# Side-chain swaps in a nanobody against a Sphingomonas DUF1465 protein

The nanobody covered a mostly helical surface of a DUF1465 family protein from Sphingomonas, where a patch of small and aliphatic side chains lay among acidic ones. The structures and binding effects described here are a prediction model's presumably sensible estimates, and none was measured.

Target sequence (possibly one domain of the protein): MHRHLIESVYSEAMVLADEMRHYCEHQSPIDAAHLDPMTGVLLSCESLRLTTRLMHLLAWLLGHRAWAAGEVDSGPGRLPALPETSDSVRLRLPDAARALIAIGEALYRRAGALDVAMIAGPRPASPARALQQRLAVDLRG

Starting nanobody: QVQLVESGGGLVQAGGSLRLSCAASGSISNAYRVGWYRQAPGKQRELVAAIIIKDYTMYADSVKGRFTLSRDNAKNTVYLQMNSLKPEDTAVYYCNVRDGGEYWGQGTQVTVSS

Folding the sequences together gives this model.
Amino acid sequence: MHRHLIESVYSEAMVLADEMRHYCEHQSPIDAAHLDPMTGVLLSCESLRLTTRLMHLLAWLLGHRAWAAGEVDSGPGRLPALPETSDSVRLRLPDAARALIAIGEALYRRAGALDVAMIAGPRPASPARALQQRLAVDLRG
Amino acid sequence: QVQLVESGGGLVQAGGSLRLSCAASGSISNAYRVGWYRQAPGKQRELVAAIIIKDYTMYADSVKGRFTLSRDNAKNTVYLQMNSLKPEDTAVYYCNVRDGGEYWGQGTQVTVSS
Repeated sequence: MHRHLIESVYSEAMVLADEMRHYCEHQSPIDAAHLDPMTGVLLSCESLRLTTRLMHLLAWLLGHRAWAAGEVDSGPGRLPALPETSDSVRLRLPDAARALIAIGEALYRRAGALDVAMIAGPRPASPARALQQRLAVDLRG
Repeated sequence: QVQLVESGGGLVQAGGSLRLSCAASGSISNAYRVGWYRQAPGKQRELVAAIIIKDYTMYADSVKGRFTLSRDNAKNTVYLQMNSLKPEDTAVYYCNVRDGGEYWGQGTQVTVSS
């Protein structure tokens, strides 16, 4: 079980959620005051895309935590693939917004790697290998 | 409880440089955010620079390229190198750390004369 890794990503995701909230409430209006109207709309759209990415991430993480706690019968489904923000869009945004987007994309990539690793997890020991190990113990013993 | 003490503020002419330091009373190596905010008279406190979630650095657009945020975890200290200072950088600068609680320093005055 990758519980330690899930908890690490969850902690960072919760911090990102709070940093996004703080940015949207307090800093985004300051940054937007220095943007042309079209870039201001772009900032709002990209903020929504990041929020959506974080919502998918947290739902997936909470699903794993609920399953590990025995609260549900099965783990979450697969983490959906989400497109990343293009370089041309990213370079138009305020530095703080670009950083938050980069963090969200990096966390999502880490969760994606965990999702793949959990599907490909360790194969069950072969019956032949288990028998070989048992025979080795018995012969020594 | 982390206590934060800022130093390095003062009066400087436009184009000059200052280095702000923030000494933390406890470890900041696991903090989710370390950085600097500023507040000019009659304005809201605003981001200057922060390191969040390991090593992602954010700068206000107005200071990017002129200010450099760094930290020394062994000394529990956060630094803000401020170059090419402008009169609009005049503000009280506050150190900020977040690790499960949120902590602020008392602030240090930076005044940039034209």

Numbering runs sequentially along each chain, without an antibody numbering scheme. Each step made one swap in the parent, meaning the best design up to that point.

## Step 1: Y32L

The binder's Y32, in CDR1, rested against the target's V15. With leucine there, the design scored far below the parent, and no reliable binding pose emerged. Leucine normally suits a valine neighbor, so the tyrosine probably supplied more than hydrophobic contact.

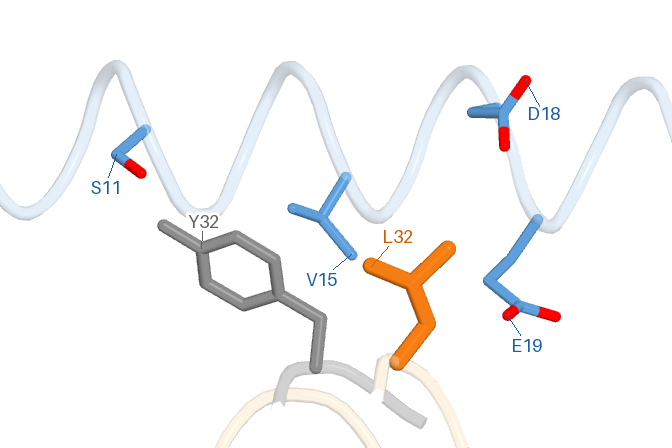
Y32L near the target's V15, D18 and E19, with the old side chain in gray, the new one in orange and target residues in blue. In every panel, a dashed line is a polar contact in that particular model; some don't hold up in repeat predictions, and the text doesn't count them.

## Step 2: I53T

In CDR2, I53 lay against the target's E12, V15 and L16. Threonine was predicted to bind much worse, leaving the nanobody's placement uncertain. It keeps isoleucine's branched base but is shorter and polar, likely a poor cover for valine and leucine.

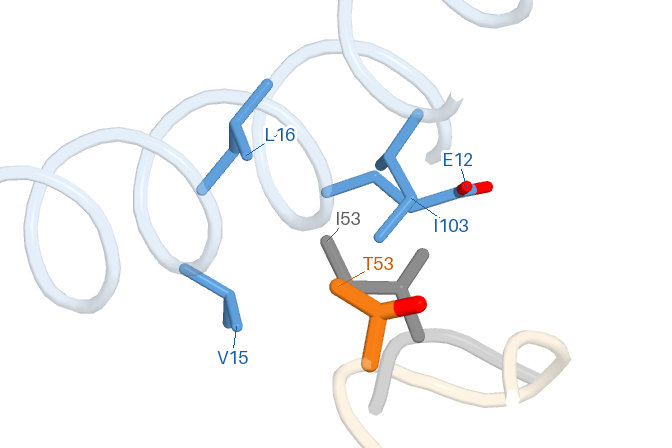
I53T beside the target's E12, V15, L16 and I103.

## Step 3: Y32S

Serine replaced the binder's Y32, neighbor of the target's V15. Predicted affinity decreased sharply, and the model could not settle on a complex. Serine has a hydroxyl but is probably too short to reach the target with it.

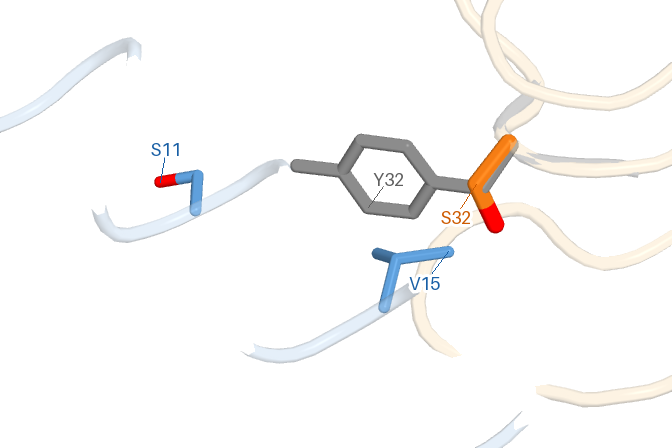
Y32S laid onto the parent's pose, near the target's S11 and V15.

## Step 4: Y32F

This swap kept the binder ring that touched the target's V15 and removed only its hydroxyl. The variant scored far below the parent and had no dependable pose. The polar tip therefore seemed to matter, although the parent showed no hydrogen bond from it.

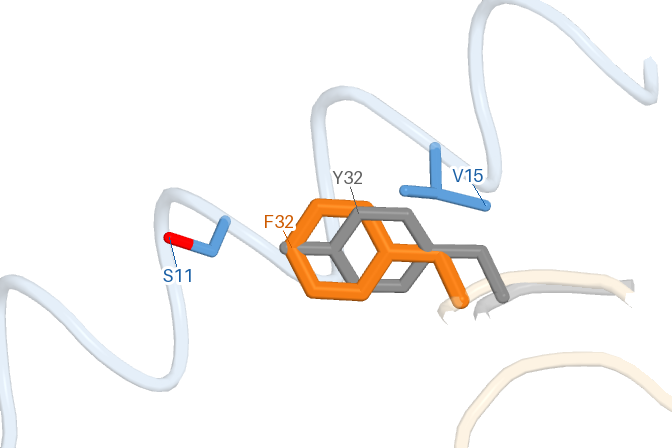
Y32F near the target's S11 and V15.

## Step 5: K54Y

The binder's K54, in CDR2, formed a salt bridge with the target's E12 while sitting near the like-charged R110. Tyrosine was predicted to destabilize the complex greatly, and the binding mode became unclear. Losing the bridge or adding bulk may have outweighed any relief from repulsion.

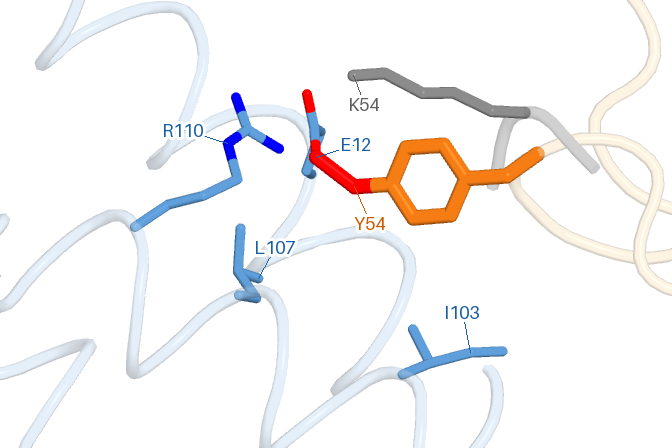
K54Y among the target's E12, I103, L107 and R110.

## Step 6: Y56E

The ring of Y56, in CDR2, covered the target's A102 and I103. With glutamate, the nanobody was predicted to bind worse. E56 touched only I103, and the binder's I52 lost contact with the target's E19. A charged side chain presumably suited this nonpolar patch less well.

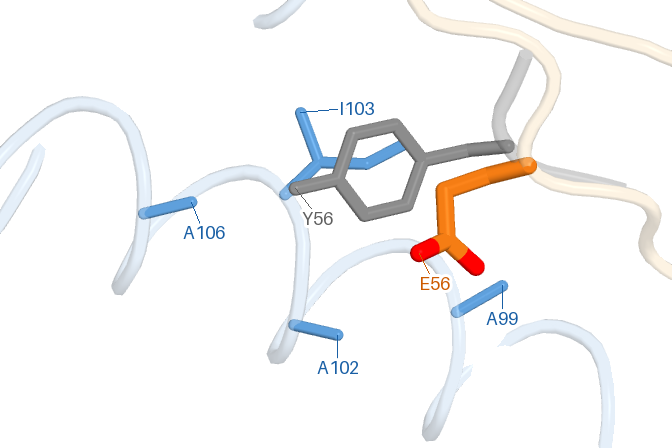
Y56E facing the target's A99, A102, I103 and A106.

## Step 7: R33Y

In CDR1, R33 lay along the target's E19 and formed a salt bridge with it. The tyrosine variant fell far below the parent in score and could not be placed with confidence. A neutral ring cannot reproduce that charge pairing, the likely cause.

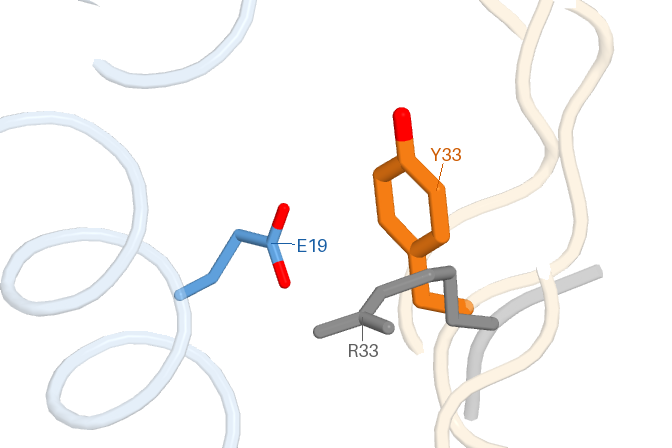
R33Y beside the target's E19.

## Step 8: M58W

The binder's M58, in CDR2, nestled against the target's A96 and L100. Tryptophan brought a large decrease in predicted affinity, with no convincing docked arrangement. Its rigid double ring was perhaps too large for the space.

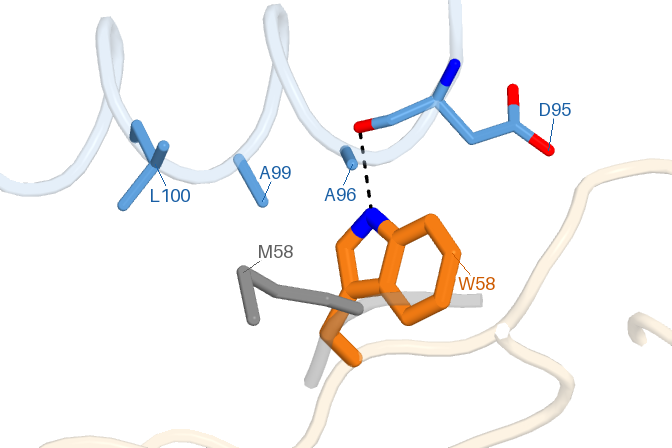
M58W near the target's D95, A96, A99 and L100.

## Step 9: Y32I

Isoleucine took the place of the binder's Y32, next to the target's V15. This design was predicted to bind far worse. I32 touched both V15 and E19, but the binder's L47 lost its backbone hydrogen bond to the target's Q27, I52 left E19, and D61 left P94. D61 also gained a salt bridge with the target's R98 while approaching the like-charged D95. Such scattered changes suggested an unfavorable shift of the whole nanobody.

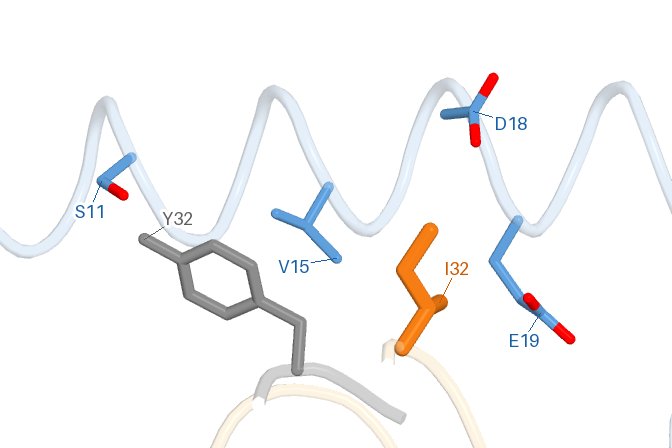
Y32I near the target's S11, V15, D18 and E19.

## Step 10: Y59H

Y59, in CDR2, used its backbone to hydrogen-bond with the target's D95. The histidine variant scored above the parent and replaced it. The backbone bond persisted, the binder's Y32 gained a hydrogen bond to the target's D18, and the binder's D61 lost contact with P94. The benefit may have been indirect, arising from a small change in how the nanobody sat.

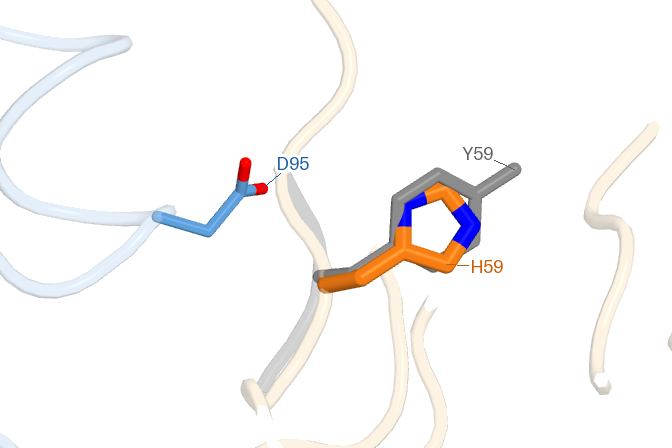
Y59H beside the target's D95.

## Step 11: Y32L

In the new parent, the binder's Y32 touched the target's V15 and E19 and hydrogen-bonded to D18. Leucine was predicted to destabilize this complex severely, and no trustworthy pose remained. Its inability to donate a hydrogen bond offered a plausible reason.

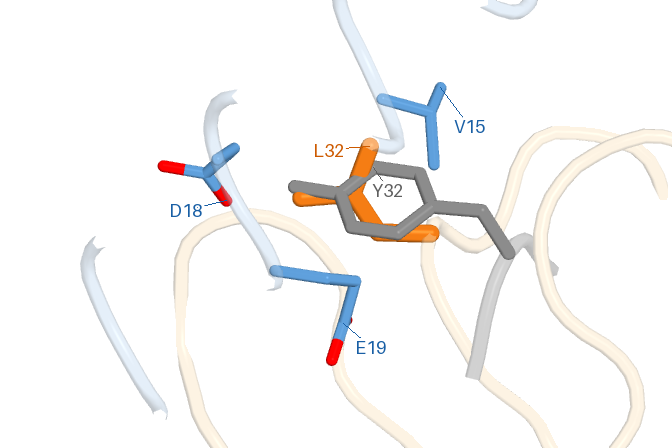
Y32L near the target's V15, D18 and E19.

## Step 12: Y32H

Histidine was next substituted for the binder's Y32, with its contacts to the target's V15, D18 and E19. Predicted affinity decreased steeply, and the pose was unresolved. Histidine can donate hydrogen bonds, but its short, rigid ring may have held the donor in an unsuitable position.

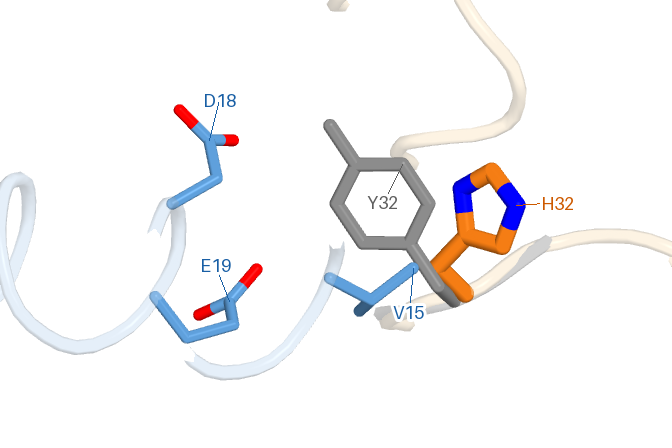
Y32H laid onto the parent's pose, near the target's V15, D18 and E19.

## Step 13: I53T

The binder's I53 now touched the target's I103 as well as E12, V15 and L16. Threonine again scored far below the parent, without a well-defined complex. The same result in two backgrounds supported a need for nonpolar bulk here.

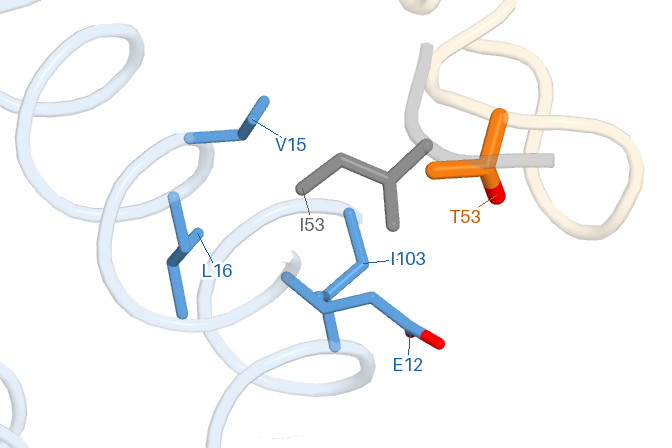
I53T laid onto the parent's pose, near the target's E12, V15, L16 and I103.

## Step 14: M58V

In this parent, the binder's M58 contacted the target's A96 and A99. Valine was predicted to stabilize the complex and was carried forward alongside H59. V58 sat against D95 and A96, while the binder's I52 reached L100, I53 reached E19, and Y56 reached A99. In exchange, I53 left E12, D61 lost its hydrogen bond to the D95 backbone, and K64 stopped packing against D95. A compact side chain probably let CDR2 settle onto the hydrophobic patch, consistent with the tryptophan result.

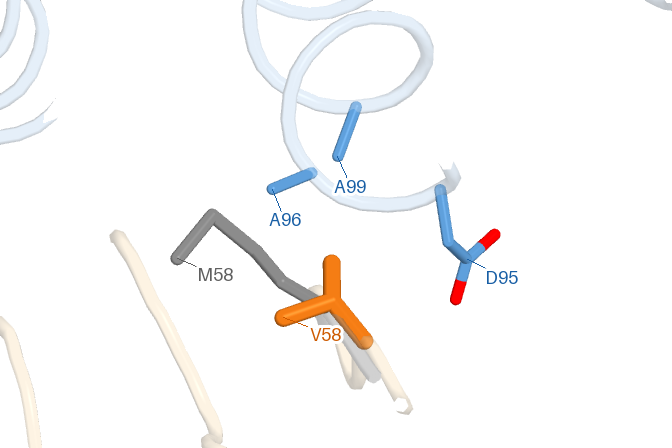
M58V near the target's D95, A96 and A99.

## Step 15: I53L

The binder's I53, now against the target's V15, L16, E19 and I103, was changed to its isomer leucine. The design was predicted to bind much worse. L53 touched only E12, the binder's Y32 lost D18 and E19, and I52 lost L100, although D61 and K64 regained their D95 contacts. Since hydrophobicity hardly changed, the site apparently depended on isoleucine's shape too.

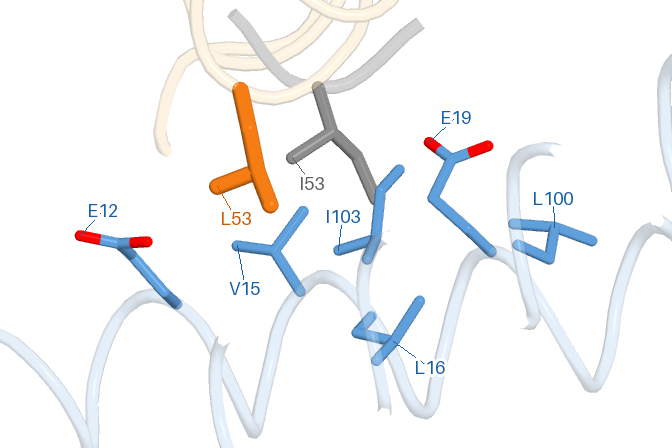
I53L among the target's E12, V15, L16, E19, L100 and I103.

## Step 16: H59N

Asparagine replaced the binder's H59, whose backbone bonded to the target's D95. The score dropped far below the parent's. That bond survived, but the binder's R33 lost the target's H22, Y56 lost A99, and the binder's R98 moved away from the like-charged R21. The local contact did not explain the drop, though a ring at position 59 may have helped support the pose.

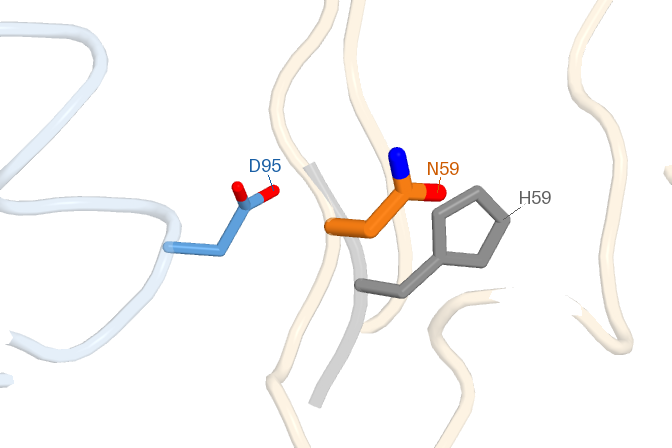
H59N beside the target's D95.

## Step 17: Y32Q

The binder's Y32 lay against the target's V15, D18 and E19, hydrogen-bonding to D18. With glutamine, predicted affinity increased, and the swap was kept. Q32 retained the V15 contact and hydrogen-bonded to both D18 and E19. Its flexible chain probably delivered a donor to the acids in a way that serine, histidine and the nonpolar replacements could not.

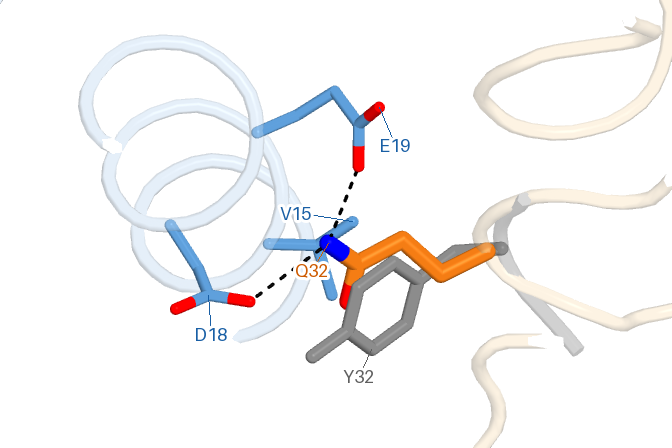
Y32Q near the target's V15, D18 and E19.

## The resulting design

The best design combined Y32Q, M58V and Y59H. It scored far above the starting nanobody and had a confidently predicted interface.

Final nanobody: QVQLVESGGGLVQAGGSLRLSCAASGSISNAQRVGWYRQAPGKQRELVAAIIIKDYTVHADSVKGRFTLSRDNAKNTVYLQMNSLKPEDTAVYYCNVRDGGEYWGQGTQVTVSS

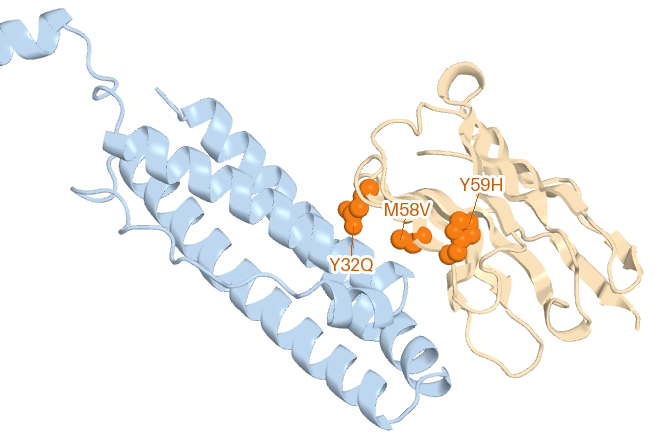
The final complex, with the target in pale blue, the binder in pale orange and side chains that differ from the start as orange spheres.

## What this target wants from a binder

At the target's acidic D18 and E19, the predictions favored well-placed donors and positive charges: glutamine at binder position 32, with tyrosine next best, and arginine at 33. The binder's R98, in CDR3, added a salt bridge to D18 but was never varied.

Over the hydrophobic patch of V15, L16, A96, A99, L100 and I103, they favored isoleucine at binder position 53, tyrosine over glutamate at 56, and compact valine at 58. Lysine was preferred to tyrosine at 54, and histidine did best at 59, whose backbone held the target's D95. The framework residues Y37, L47 and K64 made further, untested contacts with the target's H22, Q27 and D95, respectively.

The predictions argued against nonpolar side chains, serine or histidine at 32, tyrosine at 33, tryptophan at 58 and asparagine at 59. They also disfavored polar or charged replacements over the hydrophobic patch, where even a change in branching at 53 was costly.